# Side-chain swaps in a nanobody against a Klebsiella DUF551 protein

The nanobody covered a surface of strands and loops on a DUF551 domain-containing protein from Klebsiella, where an exposed phenylalanine lay among acidic and small polar residues.

Target sequence: MPGKWIPVSEQMPVEFEAVIAFDGDQVYGEAMYSSGDGFTIDGYDPCDRVQLQSVTHWMPLPAAPEEVKGE

Starting nanobody: QVQLQESGGGLVQAGGSLKLSCTASGLTLPPSLMGWFRQIARKKREFVASIYDIGRRTNYLDSVKGRFIISRDDAKNTLYLQMNSLKPEDTAVYYCAARVSRSRGSRRRIKDYWGQGTQVTVSS

The predicted pose of the binder on its target:
């Protein structure tokens, strides 16, 4: 299901999952989810999280490319 | 200043057990949420388990359910992860995290703190 947006009405991410989030206007490439605080992004100051207020859809972050040289 | 320090990592055979500890210092409020994450080389950090301060609700990564048990001892400001039935796939650096959340007017002020990590290696 790469590139598929998941509506928040269908499914929420697991706790502390890093995701891509959409709030009806902007896409946020590194949001994080928790059931207590919803979707948050990095704030300006270190350690701060800023809540996104109106996330409607999310998707998992993509995995690394499959063709990473074997080691 | 806030510091999280993990301990209890090491080398263990598959099928064995380890118990990780994370001691928090410098917190002015109890964390609303604490958790364990792990990172395997060249992969993104993966959620393992979390525990809330109220009601002690826990959440687990599906692949560790039934094998790992998260707990907190608030008197010692310490978070634990009991890891049983360990598999080579559990090999990773394990990180402790704490979230402090409080209301400021109409918005929540949220801070996340991370430890430095402890290595867990499970040999087959």
């Amino acid at each position: 299901m790469p590139g598929k947006w998941i509506p928040v009405s269908e499914q929420m991410p697991v706790e502390f999952e890093a995701v891509i989030a959409f709030d009806g206007d902007q896409v946020y490439g590194e949001a994080m989810y928790s059931s207590g605080d919803g979707f948050t992004i990095d704030g300006y100051d270190p350690c701060d999280r800023v809540q996104l207020q109106s996330v409607t859809h999310w998707m998992p972050l993509p995995a690394a490319p499959e063709e990473v040289k074997g080691e | 200043q806030v510091q999280l320090q993990e301990s209890g990592g090491g080398l263990v055979q598959a099928g064995g057990s380890l118990k990780l500890s994370c001691t928090a210092s410098g917190l002015t409020l109890p964390p609303s949420l604490m958790g364990w994450f792990r990172q395997i080389a060249r992969k993104k950090r993966e959620f393992v388990a979390s525990i809330y301060d109220i009601g002690r609700r826990t959440n687990y990564l599906d692949s560790v359910k039934g094998r790992f048990i998260i707990s907190r001892d608030d008197a010692k400001n310490t978070l634990y992860l009991q890891m049983n039935s360990l598999k080579p796939e559990d090999t990773a650096v394990y990180y402790c995290a704490a979230r402090v959340s409080r209301s400021r007017g109409s918005r929540r002020r949220i801070k996340d703190y991370w430890g430095q990590g402890t290595q867990v290696t499970v040999s087959s």

Residues are numbered sequentially along each chain, without an antibody numbering scheme. In the starting model, nanobody side chains surrounded target Phe16, CDR2 hydrogen-bonded to target Glu15, and CDR3 paired its backbone with target Cys47 and Arg49. All structures and effects on binding were computed predictions, and none was measured. Each mutant was built on the running best, initially the starting design.

## Leu33Ile and Ser50Gln

Leu33 in CDR1 and Ser50 in CDR2 both rested against target Phe16. Replacing them with isoleucine and glutamine was predicted to weaken binding. The mutant could not be placed reliably on the target, though a branched or longer side chain may have fitted poorly beside the ring.

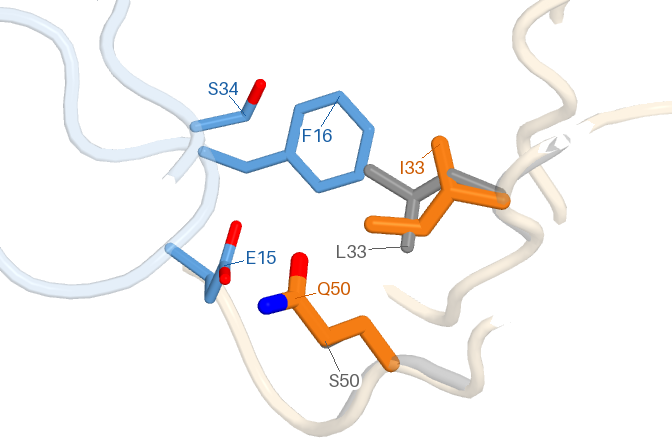
Leu33Ile and Ser50Gln are overlaid on the earlier pose near target Glu15, Phe16 and Ser34, with old side chains gray, new ones orange and target residues blue. Dashes in these pictures mark polar contacts in a single prediction; the text follows the consensus of the predictions, so the two can differ.

## Ile110Val and Asp112Leu

In CDR3, Ile110 touched target Asp37, Arg49 and Gln51, while Asp112 formed a salt bridge with Arg49. With valine and leucine in their places, predicted affinity fell. No dependable pose emerged; reduced packing at 110 or the missing charge at 112 could have contributed.

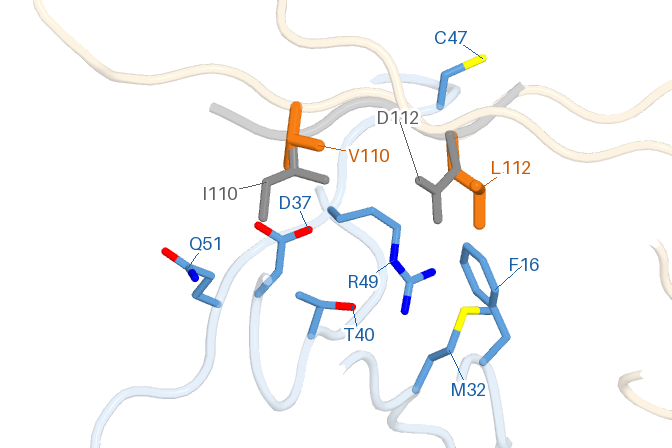
Ile110Val and Asp112Leu are overlaid on the earlier pose near target Asp37, Cys47 and Arg49.

## Leu33Ile and Ile110Phe

This mutant altered Leu33, beside target Phe16, and enlarged Ile110, which lay against target Asp37, Arg49 and Gln51. It was a poorer predicted binder. Its placement was uncertain, so contacts could not show which swap was responsible.

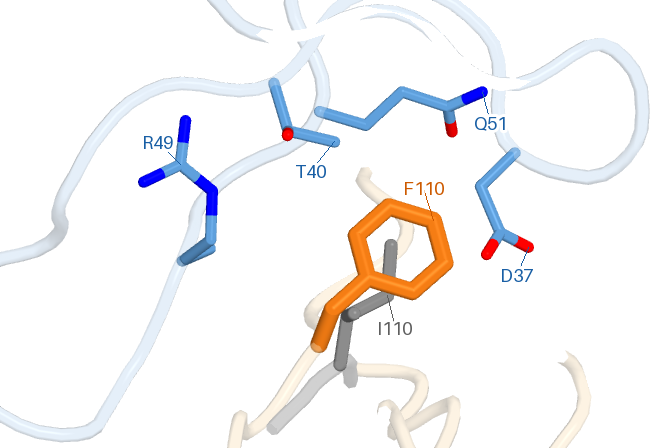
Ile110Phe is shown with target Asp37, Thr40, Arg49 and Gln51.

## Tyr52Arg, Arg99Gln and Ile110Leu

Tyr52 in CDR2 hydrogen-bonded to target Glu15, Ser35 and Gly36. In CDR3, Arg99 touched target Phe16 and paired with Asp37, which Ile110 also contacted. Swapping all three weakened predicted binding and left no trustworthy pose. Loss of the tyrosine's hydrogen bonds was one of several possible causes.

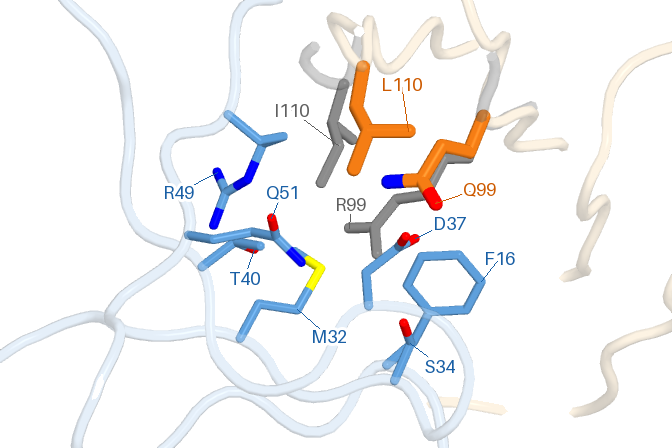
Arg99Gln and Ile110Leu are overlaid on the earlier pose near target Phe16, Asp37 and Arg49.

## Arg57Thr and Ile110Phe

Arg57 in CDR2 made a salt bridge to target Glu15 and a hydrogen bond to Ser35. It became threonine, while Ile110, over target Asp37 and Arg49, became phenylalanine. Predicted affinity was essentially unchanged, and the starting design remained the running best.

Thr57 had no lasting contact, but Phe110 reached target Thr40, and nanobody Arg108 gained a backbone hydrogen bond to target Gln51. Gains along CDR3 may have offset losses in CDR2.

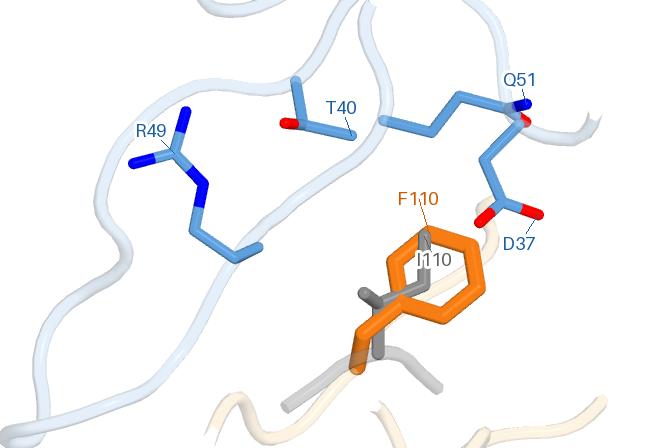
Ile110Phe appears among target Asp37, Thr40, Arg49 and Gln51.

## Tyr52His and Asp112Glu

Histidine replaced the tyrosine bonded to target Glu15, Ser35 and Gly36, and glutamate replaced the aspartate paired with target Arg49. Predicted binding was weaker, with no reliable pose. The swaps preserved a ring and a negative charge, which suggested that reach and geometry mattered at one or both sites.

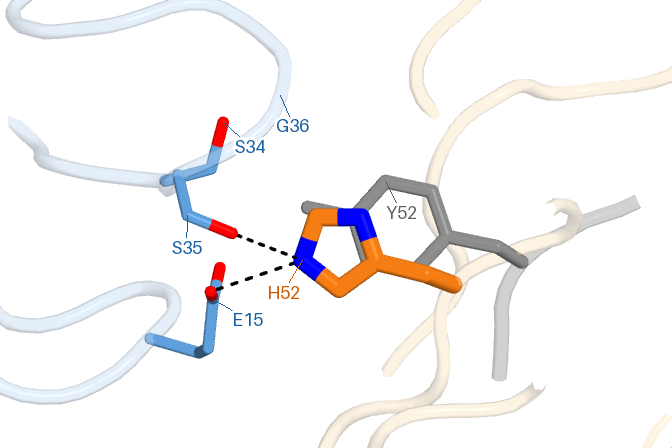
Tyr52His is shown with target Glu15, Ser34, Ser35 and Gly36.

## Leu33Phe and Asp112Arg

Leu33, against target Phe16, became aromatic, and Asp112, the partner of target Arg49, had its charge reversed. Predicted affinity dropped. The complex was too uncertain to interpret, although crowding at Phe16 or repulsion between the arginines was plausible.

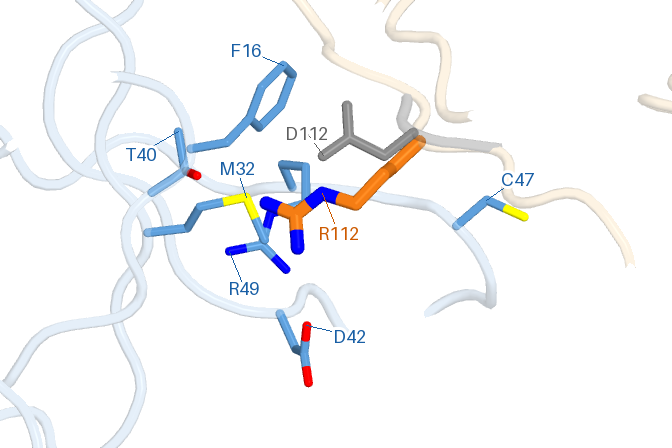
Asp112Arg is overlaid on the earlier pose near target Asp42, Cys47 and Arg49.

## Leu33Gln and Ser50Asn

Amide side chains replaced Leu33 and Ser50, both neighbours of target Phe16. The pair was predicted to strengthen binding greatly, and this mutant became the running best.

Gln33 still lay against Phe16 and added hydrogen bonds to target Ser34 and Asp37. Asn50 hydrogen-bonded to target Glu15, while nanobody Asn59 lost its own bond there and Asp112 lost its salt bridge. The amides probably suited the polar rim around Phe16, though their separate contributions were unresolved.

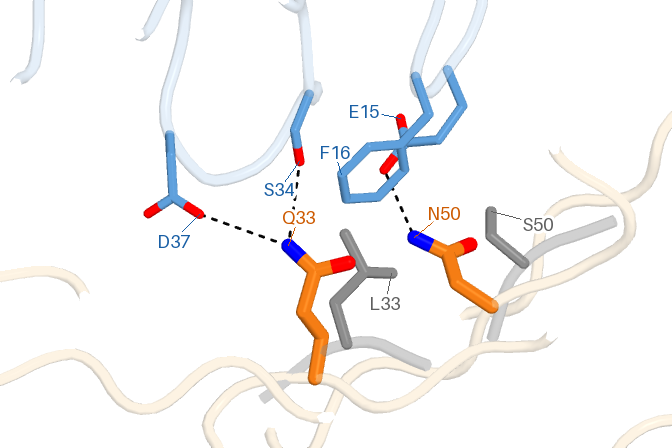
Leu33Gln and Ser50Asn are shown with target Glu15, Phe16, Ser34 and Asp37.

## Arg102Tyr and Lys111Arg

Both swaps lay in CDR3, where Arg102 had no persistent contact and Lys111 formed a salt bridge with target Asp48. Predicted affinity rose, and both were carried forward.

Arg111 paired with target Asp45 instead and leaned on Cys47, while Tyr102 found no regular partner. The broader guanidinium group may have suited this loop, but an indirect effect of Tyr102 could not be excluded.

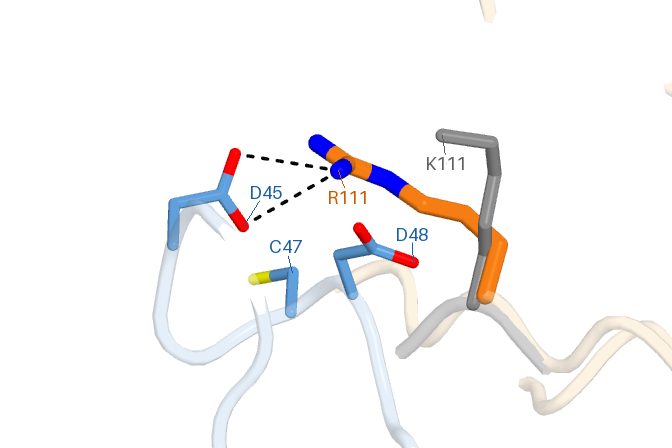
Lys111Arg is shown with target Asp45, Cys47 and Asp48.

## Arg109Tyr and Ile110Phe

Aromatic residues replaced Arg109, which only grazed target Asp48, and Ile110, which contacted target Asp37, Arg49 and Gln51. Predicted binding stayed about level, and neither swap was kept. Tyr109 met target Val50 and Phe110 met Thr40, but nanobody Asp112 lost its backbone bond to target Cys47 and its contact with Arg49, perhaps cancelling the gains.

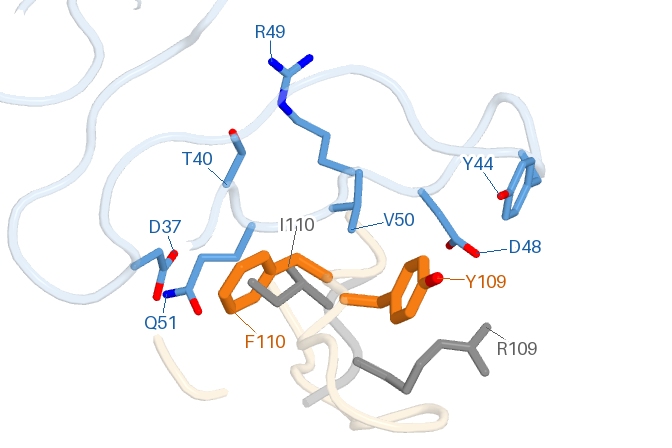
Arg109Tyr and Ile110Phe are shown with target Asp37, Thr40, Asp48 and Val50.

## Arg111Ser and Asp112Gly

These swaps shortened Arg111, paired with target Asp45, and Asp112, which lay against target Cys47 and Arg49. The result was a much poorer predicted binder with no credible pose. Removing side-chain contacts while adding a flexible glycine may have loosened this end of CDR3.

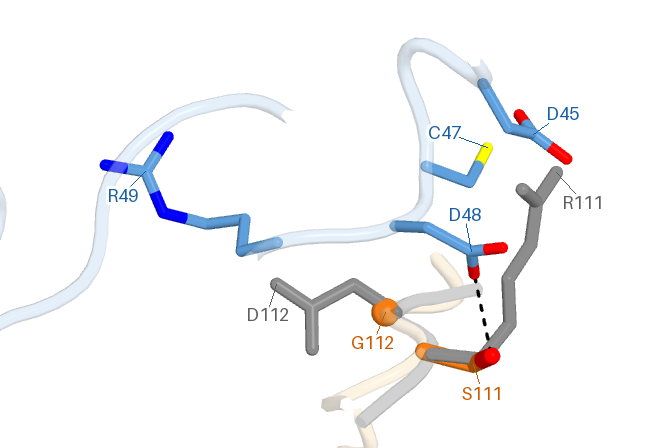
Arg111Ser and Asp112Gly are shown with target Asp45, Cys47, Asp48 and Arg49.

## Ser106His and Arg109Tyr

In CDR3, Ser106 had no stable target contact and Arg109 brushed target Asp48. When they became histidine and tyrosine, predicted affinity fell sharply.

The His106 backbone bonded to target Gln53, and Tyr109 touched target Asp48 and Val50. Further along the nanobody, however, Arg111 lost its salt bridge and Asp112 its backbone bond. The loop may have shifted unfavourably, although the contacts did not readily explain so large a fall.

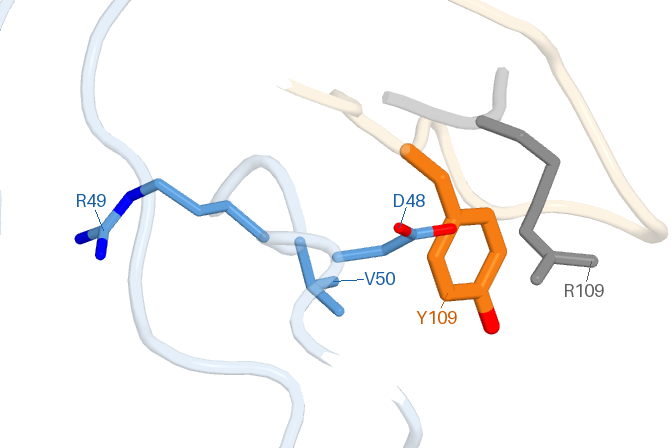
Arg109Tyr is shown with target Asp48, Arg49 and Val50.

## Arg99Ile and Ile110Phe

Arg99 touched target Phe16 and paired with Asp37, but sat near the like charge of Arg49. It became isoleucine, and Ile110, also beside Asp37 and Arg49, became phenylalanine. Predicted affinity held steady, so the running best stood.

Ile99 retained the Phe16 contact and Phe110 added target Thr40. Better packing and less repulsion may have balanced the loss of salt bridges from nanobody positions 99 and 111.

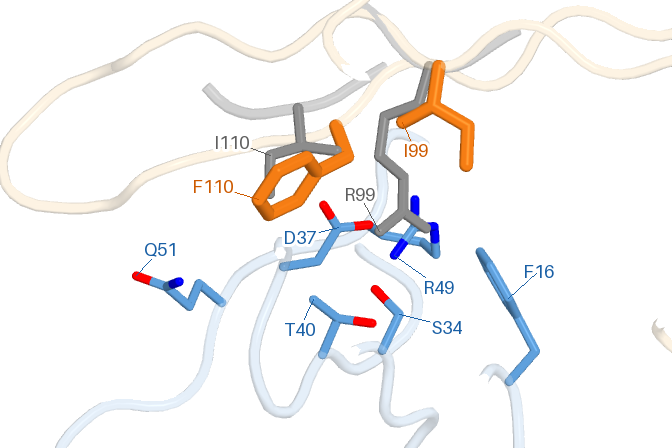
Arg99Ile and Ile110Phe are shown with target Phe16, Asp37, Thr40 and Arg49.

## Tyr52Trp and Arg108Lys

In the running best, Tyr52 hydrogen-bonded to target Glu15, Ser34, Ser35 and Gly36, while Arg108 in CDR3 paired with target Asp37 and touched Gln51. Tryptophan and lysine at these positions were predicted to weaken binding severely. No pose was convincing, but a bulkier ring without the hydroxyl would probably struggle to reproduce the tyrosine's network.

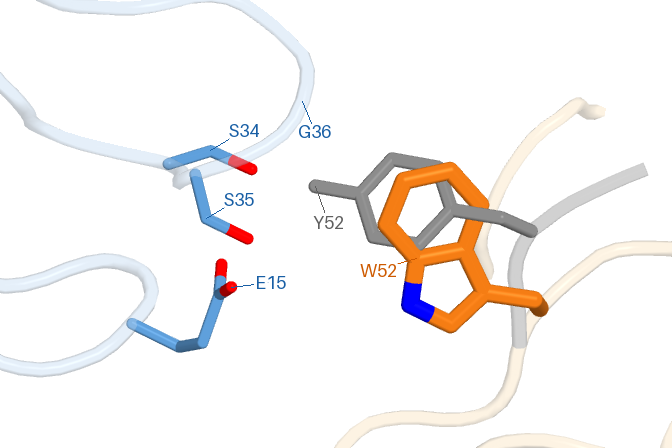
Tyr52Trp is shown with target Glu15, Ser34, Ser35 and Gly36.

## Ile110Phe and Arg111Ser

This mutant enlarged Ile110, against target Asp37, Arg49 and Gln51, and shortened Arg111, which engaged target Asp45 and Cys47. Predicted binding was weaker. Phe110 again reached target Thr40, but Ser111 made no salt bridge and scarcely met Cys47. Since Phe110 had been tolerated in other pairings, serine was the likelier cause.

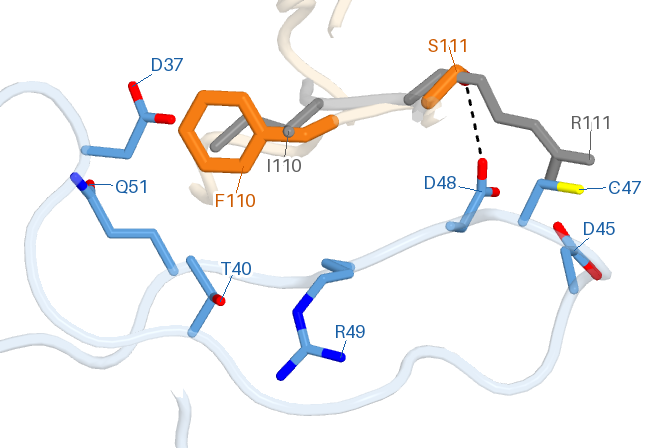
Ile110Phe and Arg111Ser are shown with target Thr40, Asp45, Cys47 and Arg49.

## Arg57Asn and Arg109Asn

Asparagine replaced both Arg57, hydrogen-bonded to target Ser35, and Arg109, in glancing contact with target Asp48. Predicted affinity declined steeply, and the pose became uncertain. Such modest contacts did not explain the decline, though removing two positive charges near an acidic surface may have mattered.

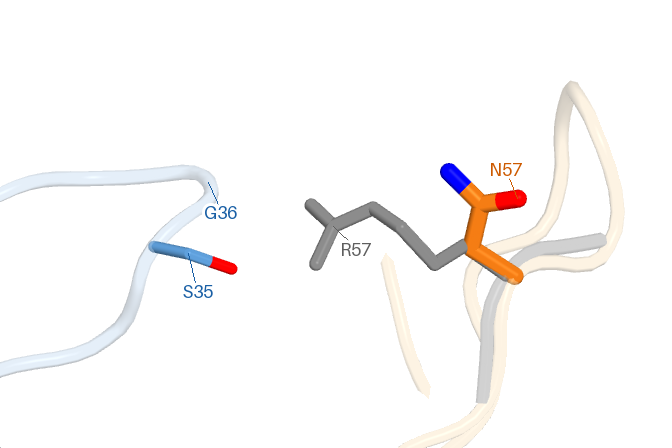
Arg57Asn is overlaid on the earlier pose near target Ser35 and Gly36.

## Asn50Ser and Asp112Tyr

Asn50, bonded to target Glu15, reverted to serine, while tyrosine replaced Asp112 beside target Cys47 and Arg49. This was a far poorer predicted binder, without a dependable placement. Losing the amide, forcing a large ring into position 112, or both could have been responsible.

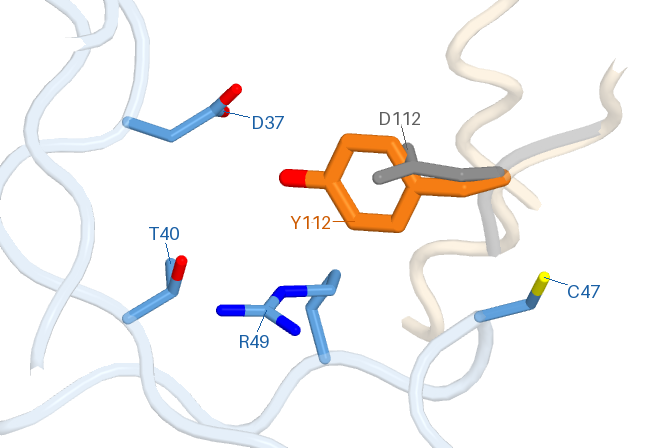
Asp112Tyr is overlaid on the earlier pose near target Thr40, Cys47 and Arg49.

## Arg99Ile, Ser106His and Ile110Phe

Three CDR3 residues changed together: Arg99, beside target Phe16 and Asp37; Ser106, which lacked a regular partner; and Ile110, against target Asp37, Arg49 and Gln51. Predicted binding was stronger, and the mutant became the running best.

Ile99 lay against Phe16, Phe110 covered target Asp37, Thr40 and Arg49, and His106 just reached target Gln53. Only His106 distinguished this mutant from the neutral Arg99Ile and Ile110Phe pair, so it appeared to help here, although it had accompanied a large loss alongside Tyr109. It may have acted through loop positioning, since nanobody Arg111 now kept its salt bridge and Arg108 gained a backbone bond to target Gln51.

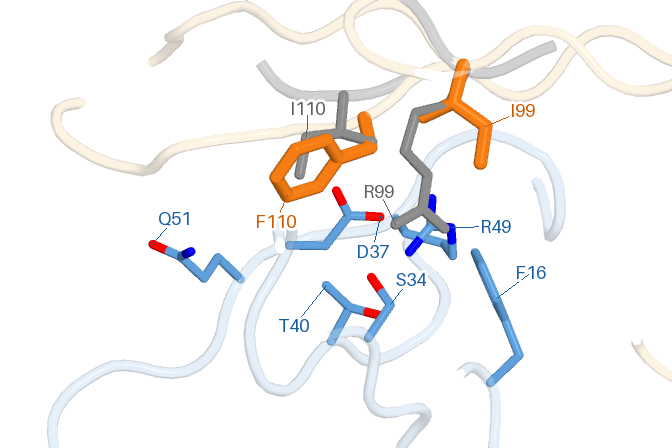
Arg99Ile and Ile110Phe appear among target Phe16, Asp37, Thr40, Arg49 and Gln51.

## The final design and the target's preferences

The best design overall carried Leu33Gln, Ser50Asn, Arg99Ile, Arg102Tyr, Ser106His, Ile110Phe and Lys111Arg. It was a far better predicted binder than the starting nanobody, with an interface modelled at moderate confidence.

Final nanobody: QVQLQESGGGLVQAGGSLKLSCTASGLTLPPSQMGWFRQIARKKREFVANIYDIGRRTNYLDSVKGRFIISRDDAKNTLYLQMNSLKPEDTAVYYCAAIVSYSRGHRRRFRDYWGQGTQVTVSS

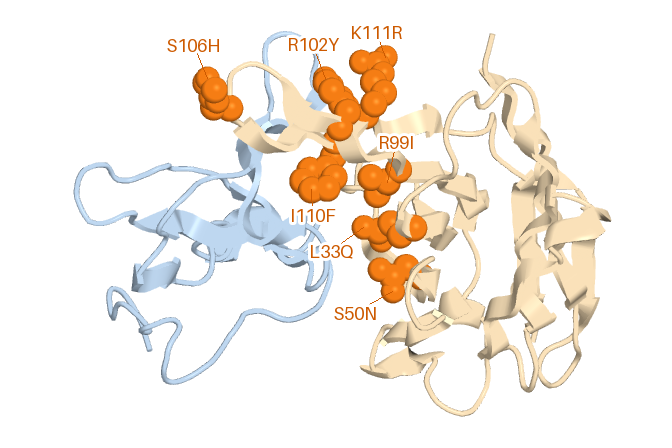
The final complex is shown with the target pale blue, the nanobody pale orange and side chains that differ from the start as orange spheres.

The predictions favoured enclosing target Phe16 while hydrogen-bonding to its polar surroundings. Framework Phe37 and Phe47, with Ile99, supplied nonpolar packing. Gln33 and Asn50, introduced together, offered amides to target Asp37 and Glu15, and Tyr52 linked Glu15 to the target's Ser34 to Gly36 segment.

They also favoured a CDR3 that paired its backbone with target Cys47, Arg49 and Gln51, carrying a hydrophobic residue at 110, arginine at 111 for target Asp45, and aspartate at 112 beside Arg49. Phenylalanine at 110 was part of a gain only alongside Ile99 and His106.

The predictions argued against replacing Tyr52 or Asp112, shortening Arg111 to serine, or placing isoleucine or phenylalanine at 33. Every such mutant had weaker predicted binding, although each carried another swap as well. Extra contacts in the middle of CDR3 were favoured only when positions 111 and 112 kept their hold on the target.